Variants of a minibinder against an oxidoreductase molybdopterin binding protein

Target, an oxidoreductase molybdopterin binding protein from Candidatus Bipolaricaulota: MSFLFPVRLGRRALACHEATGGLPYRAMMPARLPVGQRWVEKPIPYDIGPVPDIALPRFRLRLFGAVGHPGELSWDELLRLPQTTVQADFHCVTGWSVPDLVWEGIPTGAIVDLVRPHPGVTWVIAYGREGYTTNVPYPQFQDAHSLLAHRLNGAPLPPEHGAPLRLVVPSLYAWKSAKYLSALEFLTSFRRGHWEARGYHDVGDPWREERFRS

Starting design, a 64-residue minibinder: MIKINDKKLKKIIKAYKEFLGYKNHEIIKDKVIEEDGRYYIVLILRDKKGNTKKIKQLLIPNFD

Predicted structure:
Amino acid sequence: MSFLFPVRLGRRALACHEATGGLPYRAMMPARLPVGQRWVEKPIPYDIGPVPDIALPRFRLRLFGAVGHPGELSWDELLRLPQTTVQADFHCVTGWSVPDLVWEGIPTGAIVDLVRPHPGVTWVIAYGREGYTTNVPYPQFQDAHSLLAHRLNGAPLPPEHGAPLRLVVPSLYAWKSAKYLSALEFLTSFRRGHWEARGYHDVGDPWREERFRS
Amino acid sequence: MIKINDKKLKKIIKAYKEFLGYKNHEIIKDKVIEEDGRYYIVLILRDKKGNTKKIKQLLIPNFD
């Protein structure tokens, strides 16, 4: 009977019951589906106003803050940076998760290598062209699976999912994956973005259920 | 500051009703409220037996 449990769920449940002897979390892999989430087939895309649009020749990504090499990247310059493909689940703070999304784009590590953040950077603020902001902890920003995505599931990123470029931070709730990306600011201090200033958790780790600050 | 047009709201409400498992419930009332800077869909649903249920579902605009 125990062998009929989903592999991901079963291993987490067994690890919780077997939490003795100081085993490292390598034996206690987190459940694939975070606490309080349900799988859905598609994201529920949602914008409160007009979806921003921009012609690609006019696109610019600003990179600034506590970095050695601040500047801007054109669309063509972005496409010349290293490209990666990331398959990851996508977790919305409102309770839905989508399995196995496939993102293509620039790994955030390539941005880090380019701008050379100062050693004291602890946060990155992502800016959307529509005026959105979110602060992302620097470790999760530079995670190996975090990227600036311009393609989703083999096609160009759709407007409702953040065309032409979005931040994707699979280790955090979806509001940290800023759509319509226009700038990244590297901080040695703490500053909240839009939802964080409105009581949402500063980090947003789904496996710790970090939905709200209190 | 954040406003939701009626067409988007109707689609969102339908999607969340089905997501939450109430596909076969009738919506008696629906509204969006703002509480301490957070947005919620509030639904009053009725099952086939006439029992009502109030749902308060967190909503986060501009995100999928």
């Amino acid at each position: 009977m125990s062998f009929l449990f989903p592999v991901r769920l079963g291993r987490r449940a067994l690890a919780c019951h077997e939490a003795t002897g100081g085993l490292p979390y390598r034996a206690m892999m987190p459940a694939r589906l975070p606490v309080g989430q349900r799988w859905v087939e598609k994201p529920i895309p949602y914008d409160i106003g007009p979806v921003p649009d921009i012609a690609l020749p006019r696109f610019r990504l600003r990179l600034f803050g506590a970095v050695g090499h601040p500047g801007e990247l054109s669309w063509d310059e972005l496409l010349r940076l290293p490209q990666t493909t990331v398959q990851a689940d996508f977790h919305c703070v409102t309770g839905w998760s989508v399995p196995d999304l496939v993102w293509e784009g620039i790994p955030t590590g390539a941005i880090v290598d380019l701008v050379r953040p100062h050693p004291g950077v602890t946060w990155v603020i992502a800016y959307g062209r529509e005026g959105y902001t979110t602060n992302v902890p620097y470790p999760q920003f530079q995670d190996a699976h975090s990227l600036l995505a311009h393609r989703l599931n083999g096609a160009p990123l759709p407007p409702e999912h953040g065309a032409p470029l979005r931040l994707v931070v699979p280790s955090l709730y979806a509001w940290k994956s800023a759509k319509y990306l226009s700038a990244l600011e590297f901080l040695t201090s703490f500053r909240r973005g839009h939802w964080e200033a409105r009581g949402y958790h500063d980090v947003g780790d789904p496996w710790r259920e970090e939905r709200f600050r209190s | 500051m954040i406003k939701i047009n009626d067409k988007k709201l109707k689609k969102i409400i339908k999607a969340y009703k089905e997501f939450l498992g109430y596909k076969n419930h009738e919506i008696i009332k629906d509204k969006v409220i703002e509480e301490d800077g957070r947005y919620y869909i509030v639904l009053i649903l009725r099952d086939k037996k006439g029992n009502t249920k109030k749902i308060k579902q967190l909503l986060i605009p501009n995100f999928d």

The site on the target comprises a loop from R38 to V51, the segment from C92 to W96, and an aromatic surface that includes Y132, W175, W195, Y200 and F212. In the starting design, the binder's first helix lies against the first two regions, while its third strand and C-terminal loop reach target Y46, I48, T94 and the aromatic surface. All structures and binding outcomes here are computed predictions, not experimental measurements. Each mutant is made from and compared with the working design, the best design up to that point.

1. This mutant combines I4→M, F19→D and D64→H. Binder loop residue I4 rests on target I48, helical F19 contacts target R38, V40, G95 and W96, and terminal D64 touches target F90 and pairs with target R166. Together the changes are modeled to impair binding severely. No reliable pose emerges. Replacing the well-packed F19 ring with a charge is a plausible cause, although no change is isolated.

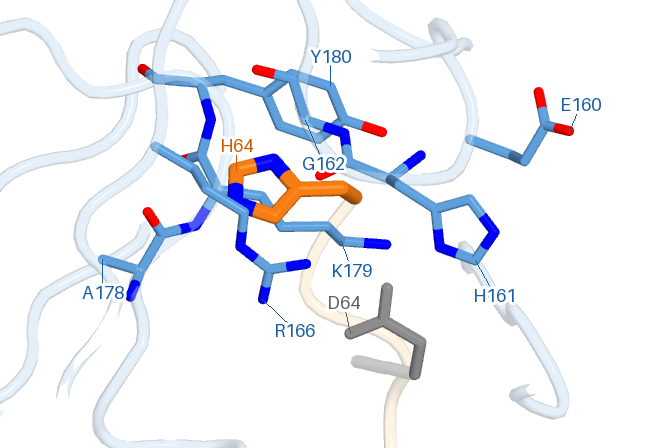
D64→H overlaid on the earlier pose near target R166, K179 and Y180, with the old side chain gray, the new one orange and target residues blue. These views use one predicted model apiece and draw its polar contacts as dashes; only those that persist from model to model count as bonds in the text.

2. A15→E changes a binder helix residue that only grazes target I44. The mutant shows much poorer predicted binding and cannot be placed with confidence. A larger, charged side chain probably fits badly beside the nonpolar isoleucine.

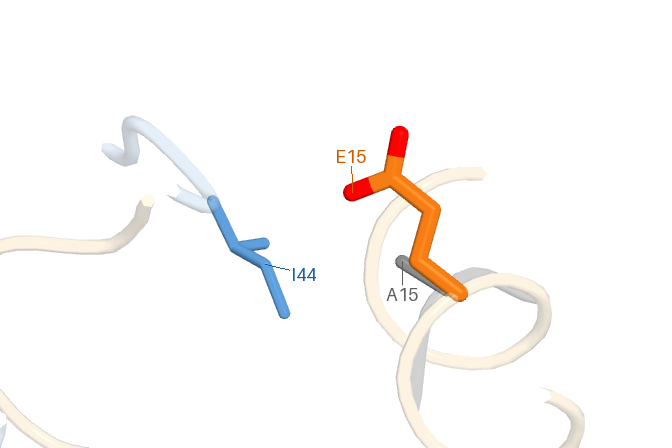
A15→E overlaid on the earlier pose, beside target I44.

3. D36→A removes a carboxylate from a binder loop in marginal contact with target R198. Predicted binding deteriorates, and the pose becomes uncertain. Attraction between the opposite charges may contribute, but so faint a contact explains little.

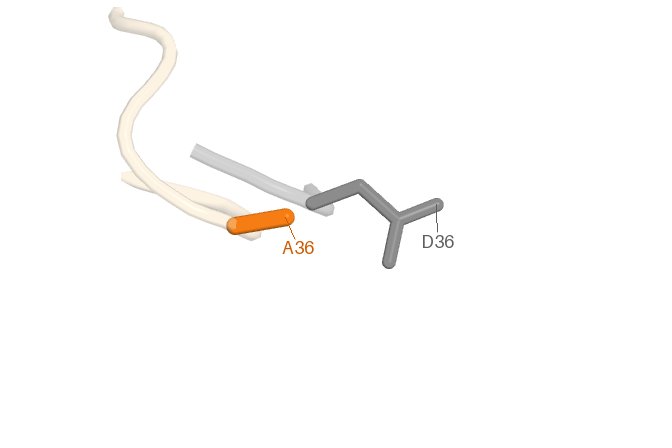
D36→A, with no target residue near enough to be drawn.

4. P61→F alters the binder's C-terminal loop where the proline lies against target I48 and W195. Computed affinity falls far below that of the working design. No dependable pose is found. Proline may hold the loop in a shape that suits both neighbors, whereas phenylalanine adds bulk and frees the backbone.

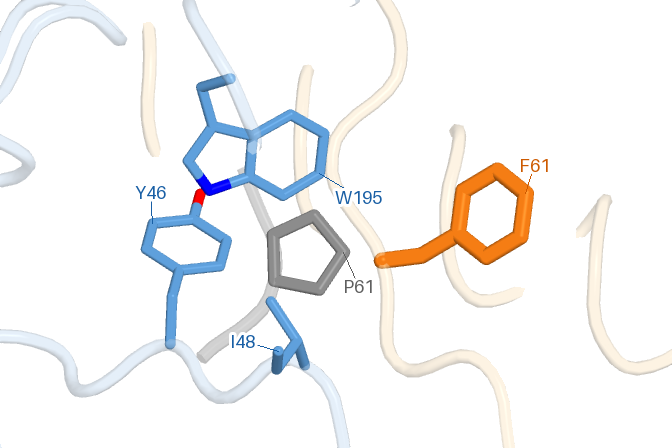
P61→F with target Y46, I48 and W195.

5. A15→Y, Y16→W and R38→Q are made together. In the binder helix, A15 brushes target I44, while Y16 contacts target I44, T94 and W96 and hydrogen-bonds to the latter two. Binder R38, on the second strand, lies against target Y200 and F212. As modeled, the combination greatly impairs binding and leaves the pose unresolved. Two enlarged neighbors could crowd the helix face, but loss of the arginine's packing could also be responsible.

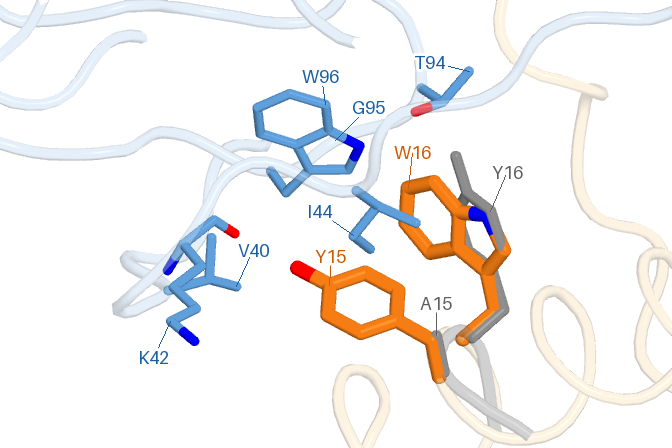
Y16→W and A15→Y overlaid on the earlier pose, near target V40, I44, T94 and W96.

6. F63→M replaces a ring in the binder's C-terminal loop that contacts target Y132 and W195. The mutant shows much better predicted binding and becomes the working design. M63 settles instead against target Y46 and W175, with a hydrogen bond from its backbone to Y46, and binder D64 gains a salt bridge to target K179. The flexible, unbranched side chain may let the loop seat in a way the rigid ring does not.

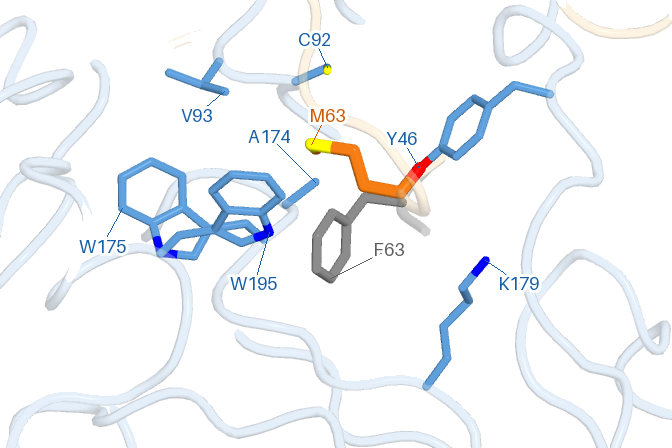
F63→M with target Y46, W175, K179 and W195.

7. L58→E puts a charge on the binder's third strand, where leucine contacts target V93, T94 and F212. The prediction is that binding deteriorates. The pose shifts, with E58 against target W195 and in a salt bridge with target R198. Binder E18 also pairs with target R38, but binder Y16 loses its packing against target I44 and its hydrogen bond to target T94. The new charge pairs apparently do not make up for the lost nonpolar fit.

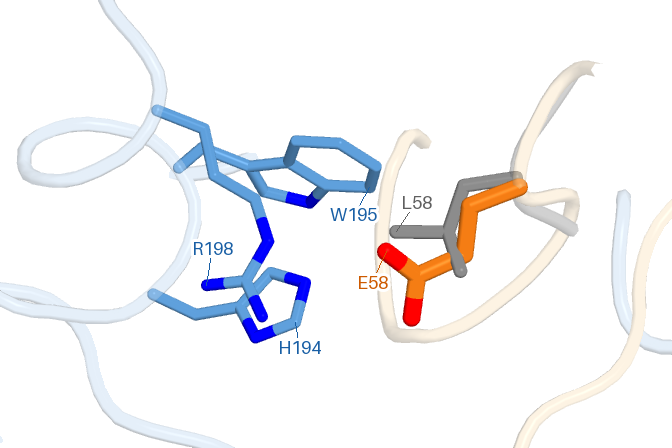
L58→E near target H194, W195 and R198, with the old binder overlaid on the new pose.

8. M63→L changes the binder loop residue that now contacts target Y46 and W175. Predicted affinity drops sharply relative to the working design, and no trustworthy pose remains. Since both leucine and phenylalanine fare much worse than methionine, shape or flexibility probably matters here beyond hydrophobicity alone.

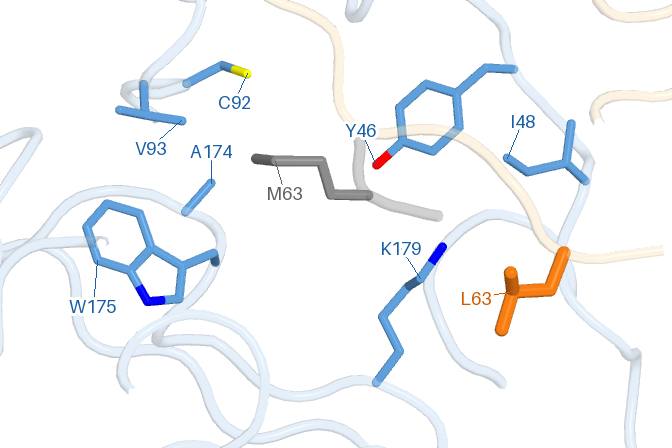
M63→L overlaid on the earlier pose, near target Y46, I48 and W175.

9. L59→I changes a binder loop residue that, in the working design, only skims target T94 and Y200. The change is modeled to enhance binding and is carried forward. I59 makes the same faint contacts, while binder L58 loses target V93 and binder D64 loses its salt bridge to target K179. The contacts do not explain the gain, though branching closer to the backbone might steady the loop.

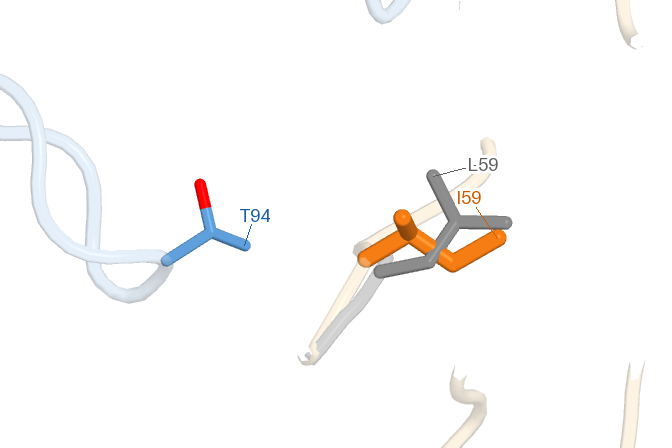
L59→I beside target T94.

10. L58→P replaces the binder strand residue lying against target T94 and F212. The mutant shows far poorer predicted binding, with no reliable placement. Proline lacks a backbone NH and may distort the strand. Like glutamate, it also gives up leucine's nonpolar reach.

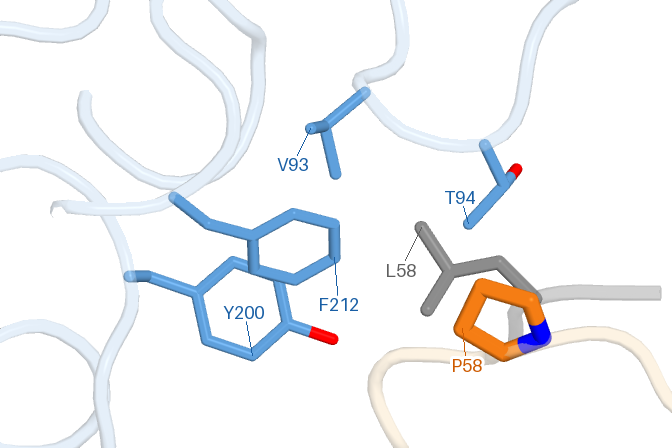
L58→P with target V93, T94, Y200 and F212.

11. D64→Y changes the binder's terminal residue, which at this stage has no persistent target contact. Predicted binding improves, and the change is kept. Y64 lies against target E130, G131, Y132 and H194 and hydrogen-bonds to H194, while binder I2 leaves target W195. The ring probably helps by covering a surface that aspartate leaves unused.

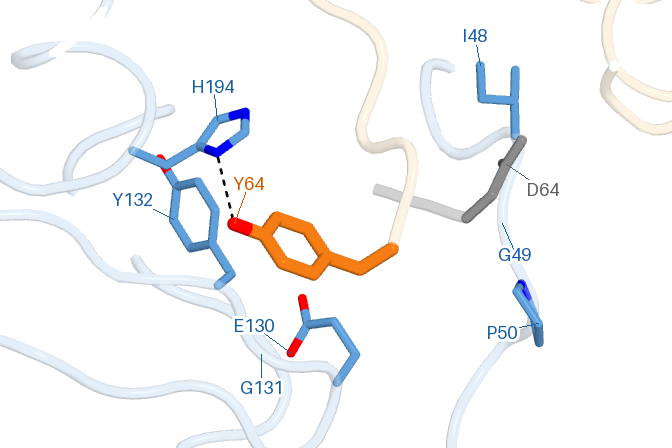
D64→Y with target E130, G131, Y132 and H194.

12. This mutant combines A15→S, L20→Q and M63→F. In the binder helix, A15 lightly touches target I44 and P45, and L20 grazes target R38. Binder loop residue M63 has no consistent contact in the current pose. Computed affinity is greatly decreased relative to the working design, and the pose is indeterminate. The return to phenylalanine is a likely contributor, given mutant 6, but the two polar helix changes may also carry a cost.

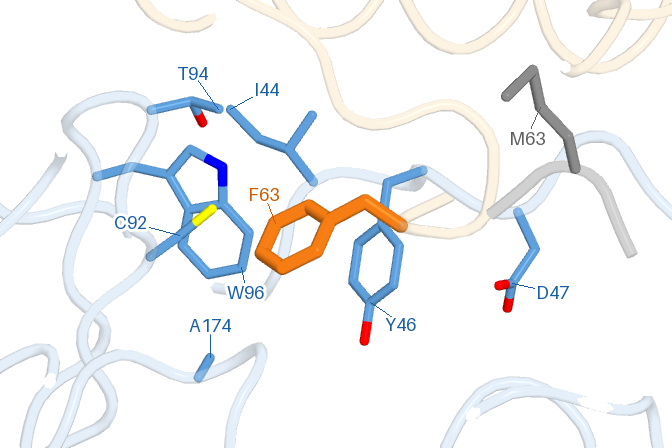
M63→F overlaid on the earlier pose, near target I44, Y46, T94 and W96.

13. D6→E, Y16→L and V32→I are made together. Binder D6, in the helix, and V32, on the first strand, have no lasting target contacts. Binder Y16 lies against target I44, T94 and W96, with hydrogen bonds to the latter two. As modeled, the combination enhances binding, and all three changes enter the working design. L16 contacts target I44 and Y46, I32 just reaches target I48, and E6 stays free. Binder N5 gains a backbone hydrogen bond with target I48 and binder K8 a salt bridge with target D47, although binder K8, N62 and Y64 give up other hydrogen bonds. A smaller residue at position 16 may seat the helix better against the target loop, but no single change can be credited.

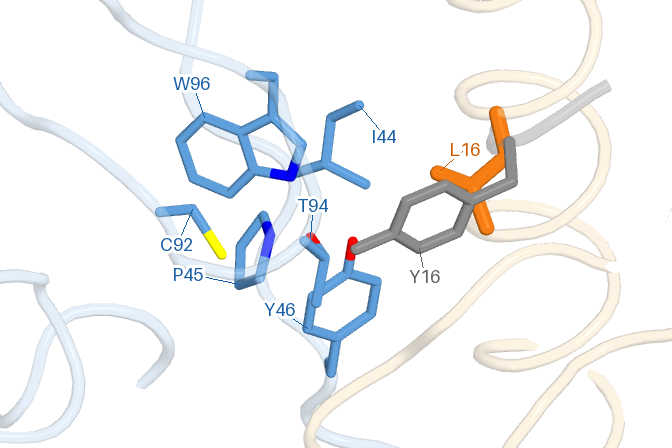
Y16→L with target I44, Y46, T94 and W96.

14. I12→K introduces a charge where the binder helix rests on target Y46. The mutant shows much poorer predicted binding. K12 contacts target P45, hydrogen-bonds to its backbone and forms a salt bridge with target D47. Meanwhile, binder L9 loses target I48, and binder N62 loses hydrogen bonds to the target backbone at I48 and G49. Nonpolar packing here, and the neighboring contacts it seems to support, appear to be worth more than the new polar bonds.

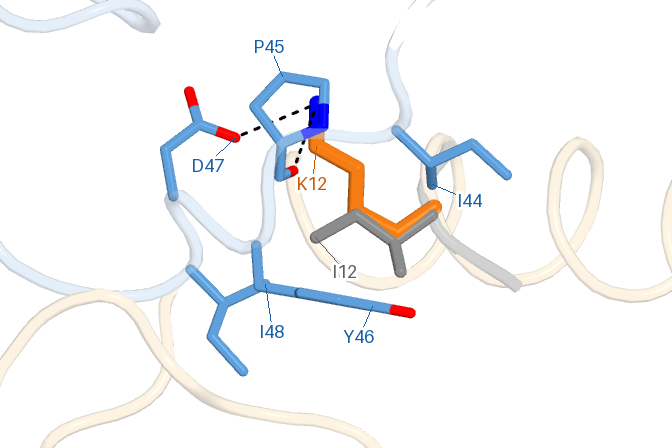
I12→K with target P45, Y46, D47 and I48.

15. N5→Q lengthens a binder loop residue whose backbone hydrogen-bonds to that of target I48. Binding is predicted to deteriorate. Q5 keeps that bond and adds contacts with target G49 and P50, and binder I2, K3 and K8 also gain contacts along the same target loop. These additions do not account for the decline.

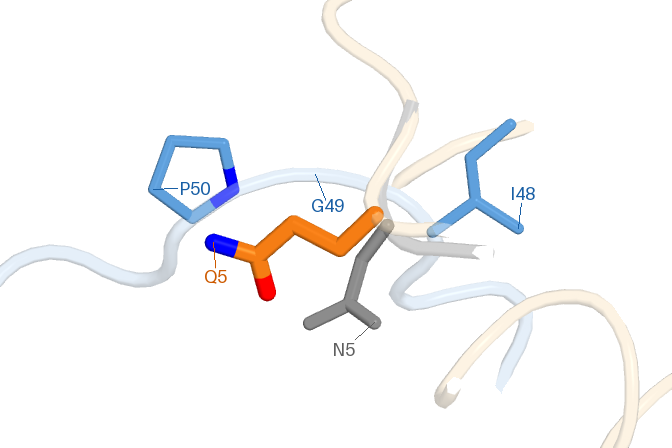
N5→Q with target I48, G49 and P50.

16. K8→R changes a binder helix residue that lies against target D47 and forms a salt bridge with it. Predicted affinity roughly matches that of the working design, which retains lysine. R8 preserves both interactions and adds hydrogen bonds to the target backbone at D47 and G49. The shared positive charge is probably what matters.

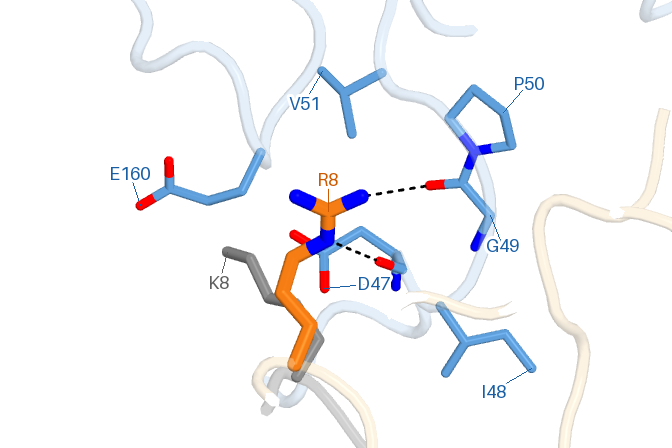
K8→R with target D47, I48, G49 and P50.

The best design overall is mutant 13, which carries D6→E, Y16→L, V32→I, L59→I, F63→M and D64→Y. It is predicted to bind far better than the starting design, and its interface is modeled with confidence.

Final design: MIKINEKKLKKIIKALKEFLGYKNHEIIKDKIIEEDGRYYIVLILRDKKGNTKKIKQLIIPNMY

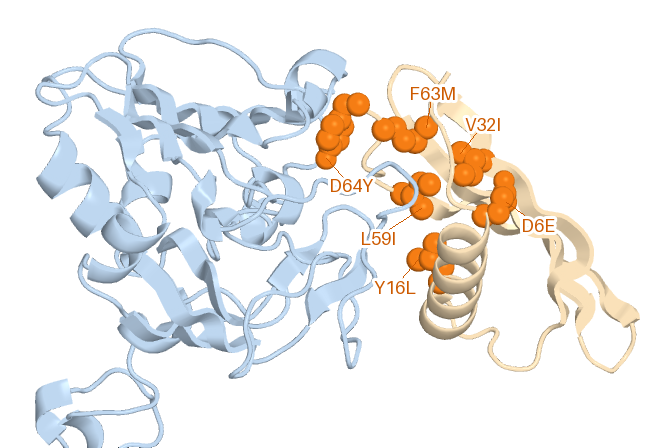
The final complex, with the target pale blue, the binder pale orange and side chains that differ from the start as orange spheres.

Along the binder helix, the predictions favor a nonpolar face: L9 against target I48, I12 against target Y46, a small A15 beside target I44, and L16 against target I44 and Y46. The aromatic binder residue F19 covers target R38, V40, G95 and W96. Evidence for L16 and F19 comes only from combined changes and their contacts, and L9 is never varied. At the edge of this face, binder position 8 accepts lysine or arginine opposite target D47, while binder N5 and N62 hydrogen-bond to the backbone of the target loop.

Toward the binder's C-terminus, the predictions favor leucine at 58 against target T94 and F212, isoleucine at 59, and proline at 61 against target I48 and W195. They also favor flexible methionine at 63 and tyrosine at 64, the latter against target Y132 and H194. Binder I60, also unvaried, sits among target Y46, T94, W175, W195 and Y200. The predictions disfavor lysine at 12 and glutamate at 15 or 58, even where a new salt bridge forms, as well as proline at 58, phenylalanine at 61, leucine or phenylalanine at 63, glutamine at 5 and alanine at 36.